# Designing a minibinder for a Marinomonas phosphoribosyltransferase

The target is a phosphoribosyltransferase from Marinomonas, or possibly one domain of it: MDWSHLSTRLFTKIYYRSLIKQCYLCKQPSSSSLCNWCLPLLNTNQARCKGCGIAGKFPYLCGDCQSTTRPWKSCIVATDYEKINRHLIRAAKFHDNNYNFRIYCDLLAQKVIQHYKHDIPSLWVTVPSHIKRIRERGKCSNDVLYRTLKQSVYHISKRERPIQRVHLTKVEHTAPQHRQKRSKRLTIPTSLFKFAGTLSGHVVLIDDVMTTGATLEACTKTLLKAGASSVDVWVIARTPPSL

The starting design is a minibinder of 72 residues: MIEAVERMIEELQAENKAIIPEMERLERKIDKGEASEAEKELNERLNEIRVANHKEIVYLIGLLYELKEAAA

Backbone model:
């Protein structure tokens, strides 16, 4: 059979049917990707700031987001980037087992569907990967994130969706050196990202981990300049505050 | 210590992998009305073991990732 002509709905149906036999963490029989005894290990039900998703009980926004308005309209976060979640998300990035990515995409999709109900935006953008990392790994983790999340949303909502992926590119230029692993991000200029063409309507910006939000802010401003009426942010995990 | 916990998880998973087919066999006999009282009792005891093992696996997974965090 020629797989190139299968509808996304039919492909997703086959894919989920073949995988729903055991919990991804404990490997025991389960009707869902995580059994009810493993789900609490991921700590996914914390209250969060509506601006940046940092965990905590706030009336609406944390202190930082009250002081400095984020450029996006809403922010949805599945969990915190710590402990077991940090280990599982790292493992998913190195393609040892893409099933870990599915766990988090299913959790994020549930929150997305709970938030939007039937009005999930159809225009999706992922944060661009640095080209050197694509060359080193052979695959872009944001492609896997996009495809896996799309499958999760379709499966849970039971509805075909005309989701359109648009692309934001990272511009190589004389930007100051940024050490993504070792230093606090000071500022990420909007000129680091570019969108070819024009946008209209509500756009979703997707990434795996939010640390400070600086990259997401730069991407959001670029999308707004391109004509988006609003940007919503969806991330798998939010880095907790420094202790 | 991490390797010891990983082995404990694997052993409990293997035990349940062996238990589940036997429970399926016994459950089919029960559904057909062909199971003895001893077979019904065995099926319940196997299920108790399976559930206890499942709970222990989940506890050990939590412990495993605490140990990995401390070693990082």
């Amino acid at each position: 059979m020629d797989w190139s002509h299968l509808s996304t709905r039919l492909f997703t149906k086959i894919y989920y049917r073949s995988l729903i036999k055991q919990c991804y963490l404990c490997k025991q029989p389960s009707s869902s990707s995580l059994c009810n005894w493993c789900l609490p290990l991921l700590n996914t039900n914390q209250a969060r700031c509506k601006g940046c998703g940092i965990a905590g009980k706030f009336p609406y926004l944390c202190g930082d987001c009250q002081s400095t308005t984020r450029p996006w309209k809403s922010c949805i976060v599945a969990t915190d980037y710590e402990k077991i979640n940090r280990h599982l998300i790292r493992a998913a990035k190195f393609h040892d087992n893409n099933y870990n990515f599915r766990i988090y995409c299913d959790l994020l999709a549930q929150k997305v569907i709970q938030h939007y109900k039937h009005d999930i935006p159809s225009l999706w953008v992922t944060v661009p990967s640095h080209i050197k990392r694509i060359r080193e790994r052979g695959k872009c983790s944001n492609d896997v994130l996009y495809r896996t999340l799309k499958q999760s949303v379709y499966h849970i909502s039971k509805r075909e969706r005309p989701i359109q992926r648009v692309h934001l590119t990272k511009v190589e230029h004389t930007a100051p050196q940024h050490r993504q692993k070792r230093s606090k991000r000071l500022t990420i200029p909007t000129s680091l990202f570019k969108f070819a063409g024009t946008l209209s309507g509500h756009v979703v910006l997707i990434d795996d981990v939010m640390t400070t939000g600086a990259t997401l802010e730069a991407c959001t401003k670029t999308l707004l300049k391109a004509g988006a009426s609003s940007v919503d942010v969806w991330v798998i995990a939010r880095t907790p505050p420094s202790l | 210590m991490i390797e010891a916990v990983e082995r404990m998880i694997e052993e409990l998973q293997a035990e349940n992998k062996a238990i589940i087919p036997e429970m399926e066999r016994l459950e089919r006999k029960i559904d057909k009305g062909e199971a003895s009282e001893a077979e019904k009792e065995l099926n319940e005891r196997l299920n108790e073991i399976r559930v206890a093992n499942h709970k222990e696996i989940v506890y050990l997974i939590g412990l495993l990732y605490e140990l990995k965090e401390a070693a990082a």

At one end of the site, a target loop running from Leu25 to Pro29 and the nearby Trp37, Cys38 and Leu41 meet both binder helices. At the other, target Lys83, Ile84, Arg86, His87 and Leu88 meet the end of the binder's second helix.

All structures and binding effects described here, however believable, are computed rather than measured. Each trial makes replacements in the working design, the best one so far.

## Trial 1: p.His54Gly and p.Tyr65Met

What happens when two rings on the binder's second helix give way to glycine and methionine?

Prediction: The pair is predicted to be strongly deleterious, and the starting design stays. Binder His54 normally lies against target Cys26, Gln28 and Trp37, and binder Tyr65 against target Ile84, His87 and Leu88. The variant cannot be placed reliably on the target. Lost packing is the likely cause, though this trial cannot apportion the blame.

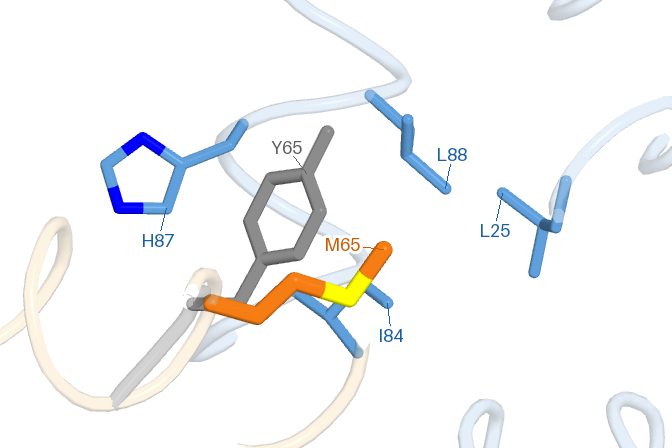
The p.Tyr65Met replacement, overlaid on the earlier pose, with the old side chain gray, the new one orange, and target Leu25, Ile84, His87 and Leu88 blue. Only one of the repeated predictions is pictured each time, with dashes for its possible hydrogen bonds; the discussion ignores those that don't recur across predictions.

## Trial 2: p.Ala38Glu

Does a negative charge at position 38, in the binder's second helix, matter?

Prediction: It is predicted to be neutral and is not kept. Neither alanine nor glutamate makes lasting contact with the target, which probably explains the indifference.

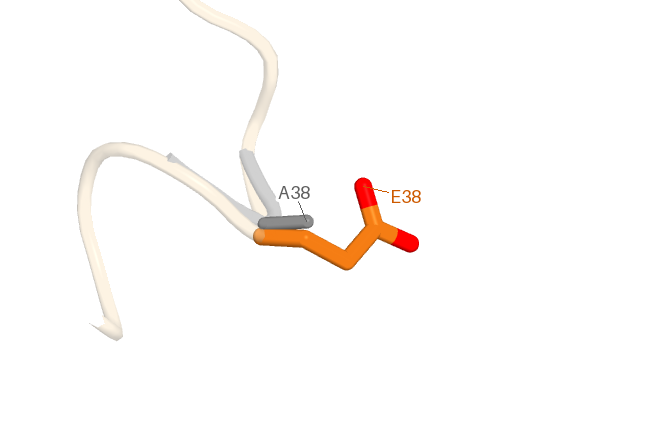
The p.Ala38Glu replacement, with no target residue near enough to draw.

## Trial 3: p.Glu27Gln and p.Ala72Glu

What follows from removing an acid in the binder's first helix and adding one at its C-terminus?

Prediction: Predicted affinity rises, and both replacements enter the working design. Neither old residue engages the target steadily. Now binder Gln27 rests against target Arg9 and Thr12, while binder Glu72 forms salt bridges with target Arg86 and Arg90 and leans on His87. Charge pairing is an attractive explanation, as is removing an acid from a packed surface, but neither replacement is tested alone.

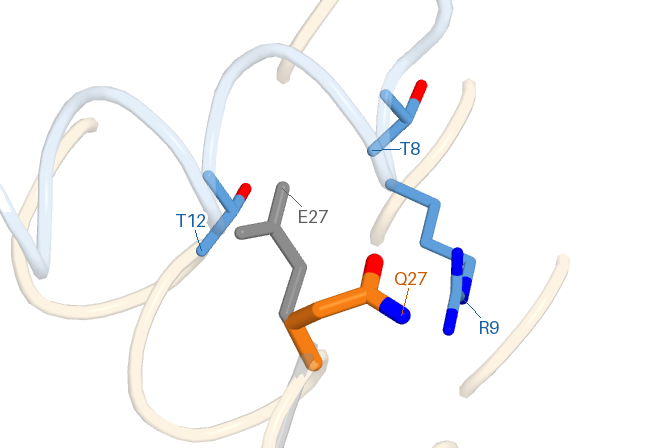
The p.Glu27Gln replacement beside target Thr8, Arg9 and Thr12.

## Trial 4: p.Glu69Asp

Does it matter if the acid near the end of the second helix is one methylene shorter?

Prediction: The replacement is predicted to be beneficial, and Asp69 is carried forward. Either acid makes a salt bridge to target Arg86 and a hydrogen bond to target His87, so the contacts do not explain the gain. Aspartate may simply give up less freedom of movement in holding the same partners.

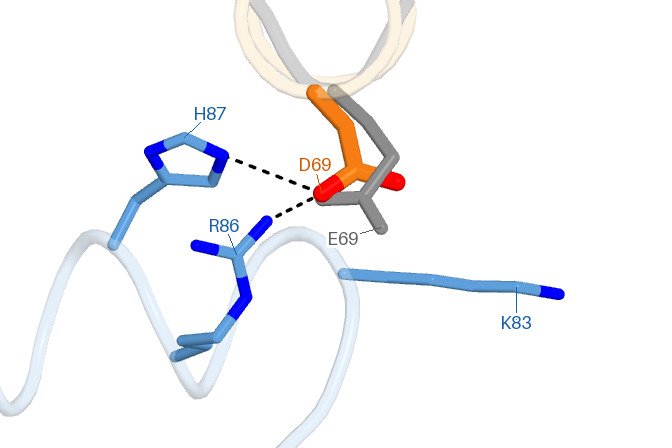
The p.Glu69Asp replacement with target Lys83, Arg86 and His87.

## Trial 5: p.Gly62Lys

What does a long side chain do in place of a glycine in the second helix?

Prediction: Predicted affinity is essentially unchanged, so Gly62 stays. Glycine only grazes target Leu41, whereas lysine packs against it. The added contact may be offset by the cost of restraining a flexible, charged chain beside a nonpolar residue.

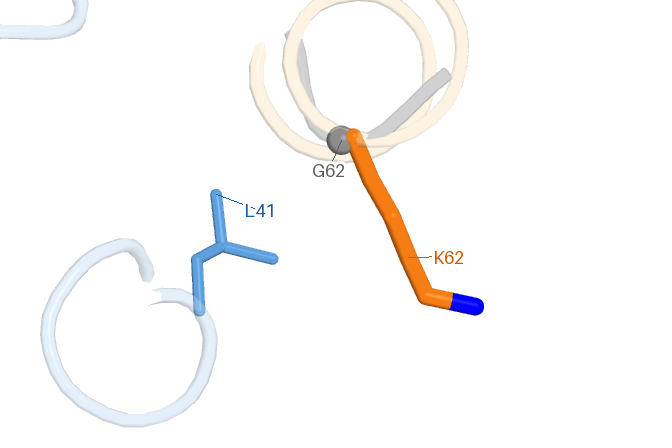
The p.Gly62Lys replacement next to target Leu41.

## Trial 6: p.Gln13Arg and p.Asp69Glu

How does an arginine in the first helix combine with a return to glutamate at position 69?

Prediction: The predicted effect is negative, and neither is kept. Binder Gln13 hydrogen-bonds to the backbone of target Cys26 and lies against Lys27. Arginine does the same and also bonds to the backbone of target Leu25. Binder Glu69 retains its links to target Arg86 and His87 and touches Lys83, while binder Asn47 gains a hydrogen bond to target Thr8. These additions do not explain a loss, but undoing trial 4 could.

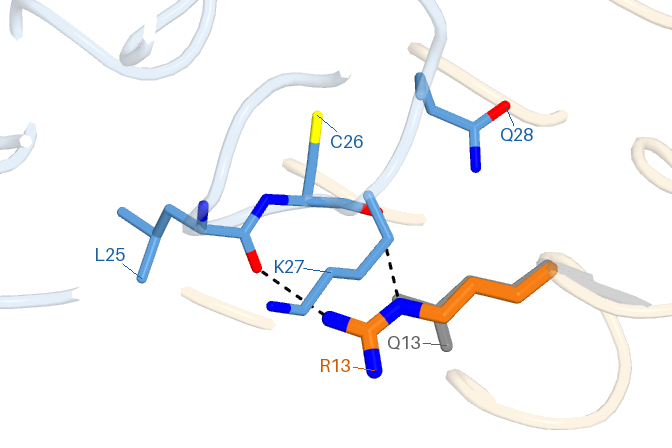
The p.Gln13Arg replacement with target Leu25, Cys26, Lys27 and Gln28.

## Trial 7: p.Tyr65Ile and p.Asp69Leu

What if two positions a turn apart on the second helix become aliphatic?

Prediction: Predicted affinity falls steeply, and the pair is discarded. In the working design, Tyr65 covers target Ile84, His87 and Leu88, and Asp69 pairs with target Arg86 and His87. No trustworthy bound arrangement emerges for the variant. Isoleucine lacks the broad ring, and leucine's side chain offers neither charge nor hydrogen bonds, so either could contribute.

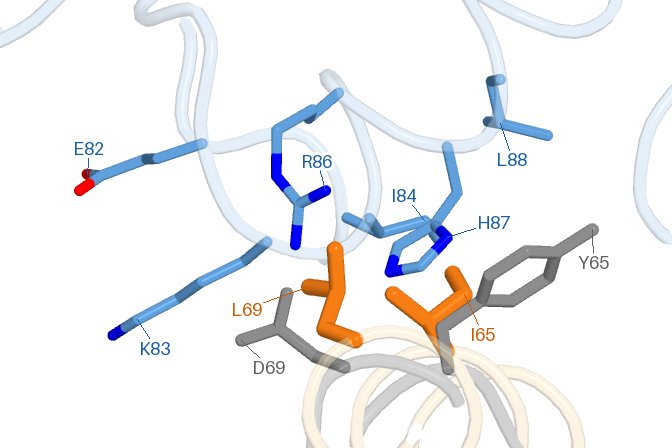
The p.Tyr65Ile and p.Asp69Leu replacements, overlaid on the earlier pose, near target Ile84, Arg86, His87 and Leu88.

## Trial 8: p.Tyr65Met

How does methionine fare at position 65 when nothing else changes?

Prediction: It is predicted to be strongly deleterious, so tyrosine stays. Methionine still meets target Ile84 but loses His87 and Leu88, and binder Asp69 loses its hydrogen bond to target His87. This suggests that the ring both fills the surface and steadies the neighbouring polar contact.

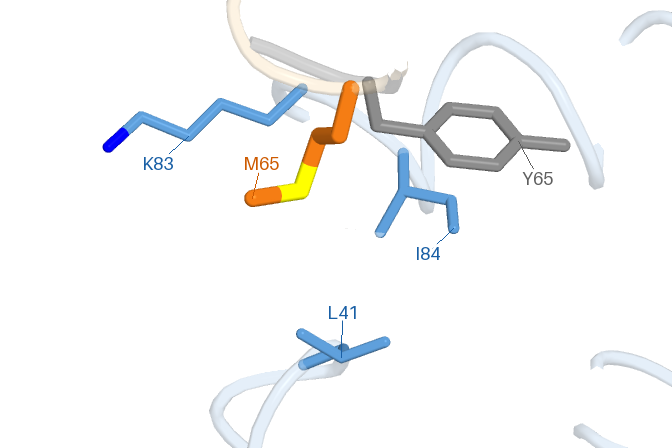
The p.Tyr65Met replacement with target Leu41, Lys83 and Ile84.

## Trial 9: p.Asn16Ala

What comes of trimming an amide side chain in the first helix to a methyl group?

Prediction: Predicted affinity falls, and Asn16 is retained. The asparagine hydrogen-bonds to target Gln28, which alanine scarcely reaches. A methyl group cannot make that bond, the probable reason for the decline.

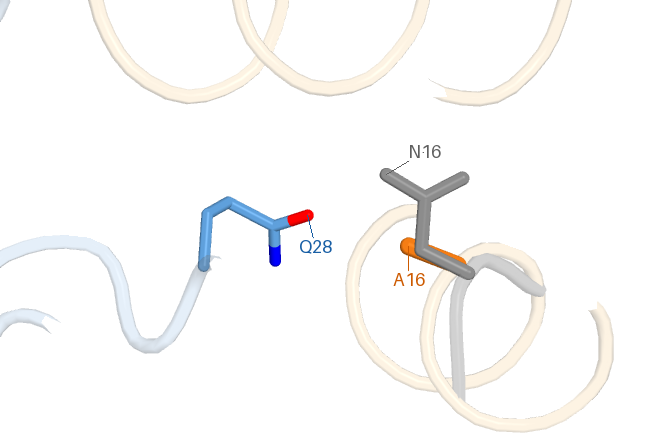
The p.Asn16Ala replacement opposite target Gln28.

## Trial 10: p.Tyr65Ile

What does isoleucine do at position 65 with binder Asp69 left in place?

Prediction: The predicted effect is strongly negative, and the working design stands. Of tyrosine's target partners, isoleucine keeps only Ile84. Binder Asp69 and Glu72 both lose touch with target His87, and Glu72 also loses its salt bridge to target Arg90. Hydrophobicity alone seems insufficient here, since neither isoleucine nor methionine reproduces the ring's coverage.

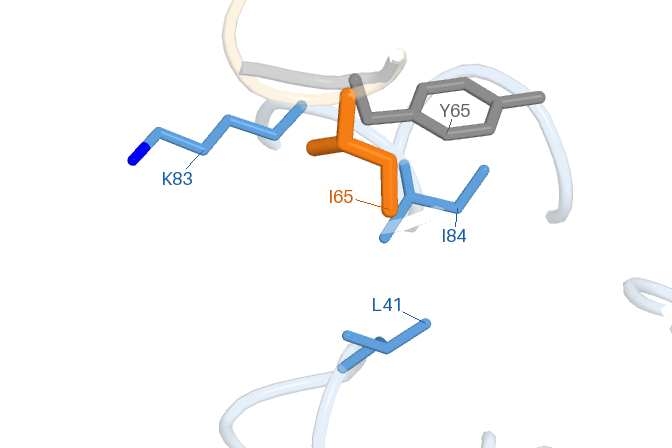
The p.Tyr65Ile replacement with target Leu41, Lys83 and Ile84.

## Trial 11: p.Arg28Ile and p.Asp69Glu

What results from pairing a nonpolar residue in the first helix with the longer acid at position 69?

Prediction: The combination is predicted to be deleterious and is dropped. Binder Arg28 has no stable target partner, whereas Ile28 settles against target Phe11, and the binder shifts on the target. Glu69 keeps aspartate's links to target Arg86 and His87. The longer acid or the shift may be responsible, leaving the effect of Ile28 itself unknown.

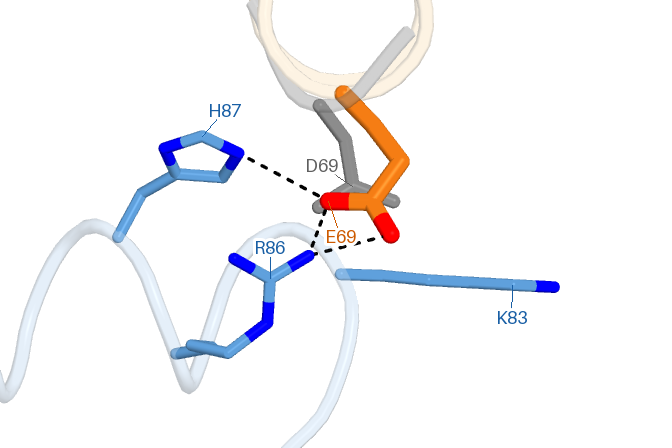
The p.Asp69Glu replacement with target Lys83, Arg86 and His87.

## Trial 12: p.Lys68Asn and p.Glu72Trp

How does the binder respond when two charges near its C-terminus become an amide and an aromatic ring?

Prediction: Predicted affinity falls sharply, so neither is adopted. Binder Lys68 only brushes target His87, and Asn68 has no lasting contact. Trp72 finds no steady partner either, giving up glutamate's salt bridges to target Arg86 and Arg90 and its packing against His87. That loss is the likelier cause, although the replacements are not separated.

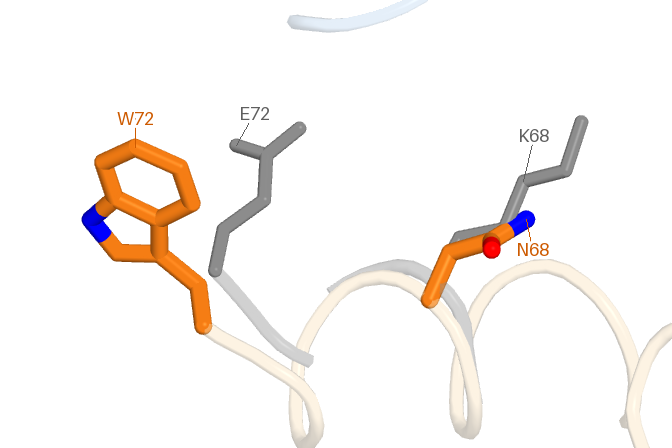
The p.Lys68Asn and p.Glu72Trp replacements, with no target residue near enough to draw.

## Trial 13: p.His54Phe

What happens when one aromatic ring replaces another at position 54?

Prediction: A large negative effect is predicted, and histidine stays. Binder His54 fits against target Cys26, Gln28 and Trp37, but with phenylalanine the binder has no convincing placement. The larger, nonpolar ring may suit this partly polar spot poorly, though there are no new contacts to confirm it.

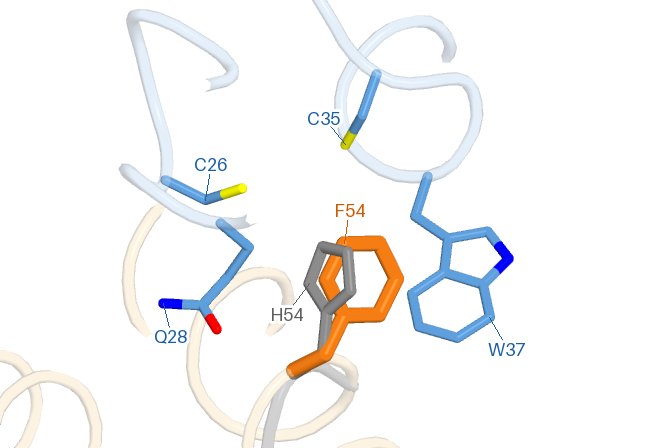
The p.His54Phe replacement, overlaid on the earlier pose, with target Cys26, Gln28, Cys35 and Trp37.

## Trial 14: p.Glu24Ala and p.Tyr65Glu

What if the first helix loses a glutamate while position 65 gains one?

Prediction: Together they are predicted to be strongly deleterious, and both are set aside. Unlike Glu24, binder Ala24 contacts target Tyr16. Binder Glu65 touches target Ile84 and hydrogen-bonds to His87, but lacks tyrosine's packing against His87 and Leu88. Elsewhere, binder Gln27 bonds to the backbone of target Arg9, binder Asn43 meets target Thr8, and binder Glu72 bonds to target His87. Given trials 8 and 10, the missing ring probably outweighs these additions.

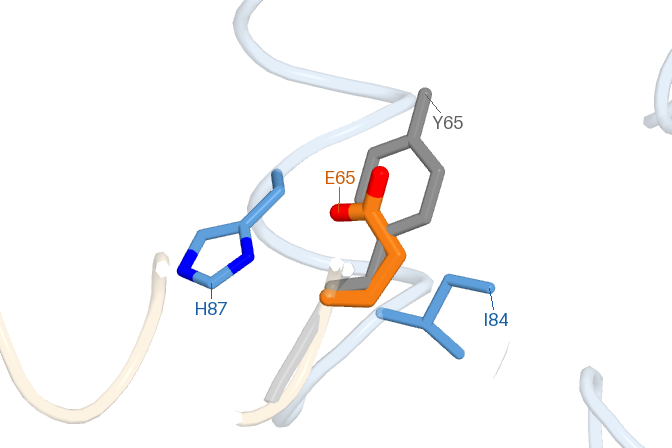
The p.Tyr65Glu replacement beside target Ile84 and His87.

## Trial 15: p.Ile20Phe and p.His54Arg

How do larger side chains on both helices suit the target loop?

Prediction: Predicted affinity falls a long way, and the working design is unchanged. Binder Phe20 rests on target Pro29, as isoleucine does. Binder Arg54 keeps target Gln28 and Trp37 and adds a hydrogen bond to the backbone of Pro29, but loses Cys26. Arginine may lack histidine's compact fit, though Phe20 could share the blame.

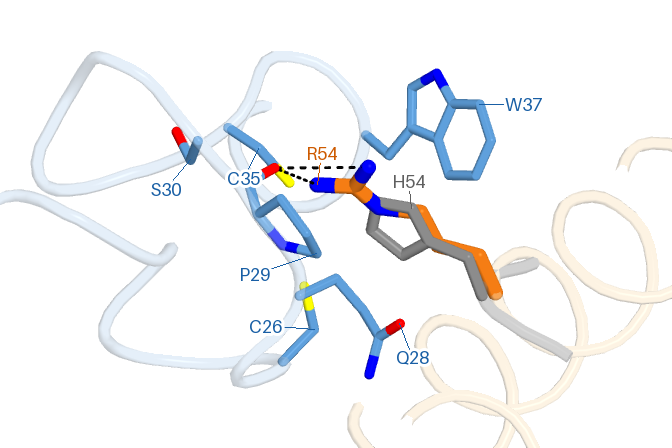
The p.His54Arg replacement among target Cys26, Gln28, Pro29 and Trp37.

## Trial 16: p.Ile20Trp and p.Asp69Glu

What does tryptophan at position 20 bring alongside glutamate at position 69?

Prediction: The predicted effect is negative, and the pair is not kept. Binder Trp20 preserves isoleucine's contact with target Pro29 and also reaches Tyr15, while binder Glu69 still pairs with target Arg86 and His87. The contacts offer no clear cause. Reversing trial 4 may be enough, so tryptophan cannot be judged separately.

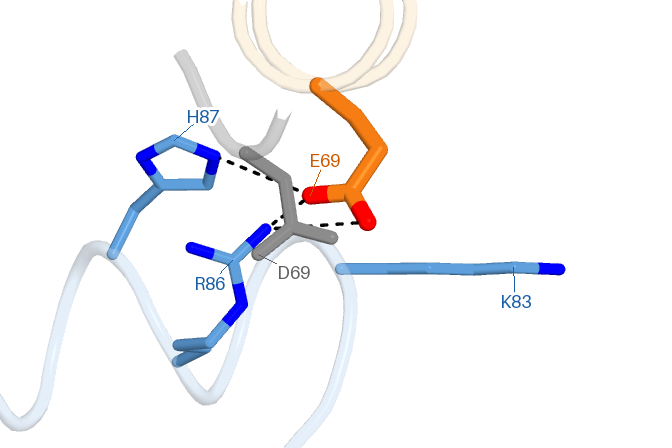
The p.Asp69Glu replacement near target Lys83, Arg86 and His87.

## The best design

The best design comes from trial 4 and carries p.Glu27Gln, p.Glu69Asp and p.Ala72Glu. Its predicted affinity is far above that of the start, and its interface is modelled with confidence.

Its sequence is: MIEAVERMIEELQAENKAIIPEMERLQRKIDKGEASEAEKELNERLNEIRVANHKEIVYLIGLLYELKDAAE

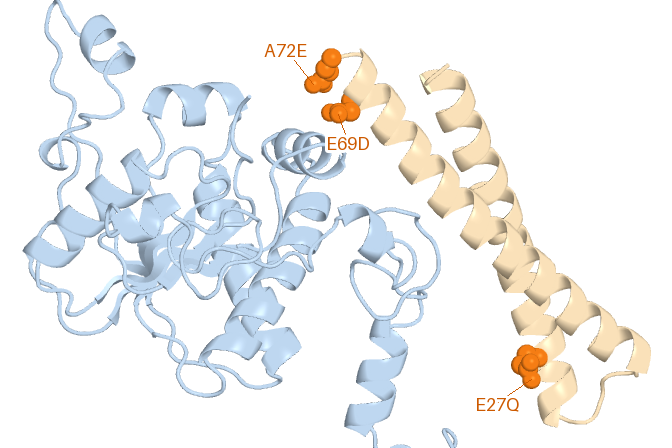
The final complex, with the target pale blue, the binder pale orange, and the side chains changed from the start as orange spheres.

## What this target wants

The predictions favor a second helix anchored by His54 and Tyr65. Histidine fits against target Cys26, Gln28 and Trp37, where even phenylalanine fares badly. Tyrosine spans target Ile84, His87 and Leu88, where methionine and isoleucine fall far short. Binder Val51, Lys55, Ile57, Val58 and Ile61 supply further packing around target Leu25, Cys26, Trp37 and Leu41, though no trial varies them.

On the first helix, the predictions favor a hydrogen-bonding Asn16 opposite target Gln28. Binder Gln13 and Ile20 also hold the target loop, and Gln27 meets target Arg9 and Thr12, but these positions change only in combinations.

Near the C-terminus, they favor acids facing target Arg86, His87 and Arg90: the short aspartate at binder position 69 and, on evidence from paired replacements, glutamate at 72. They disfavor giving up the anchoring rings or these acids for contacts elsewhere, since extra contacts alone do not reliably raise predicted affinity.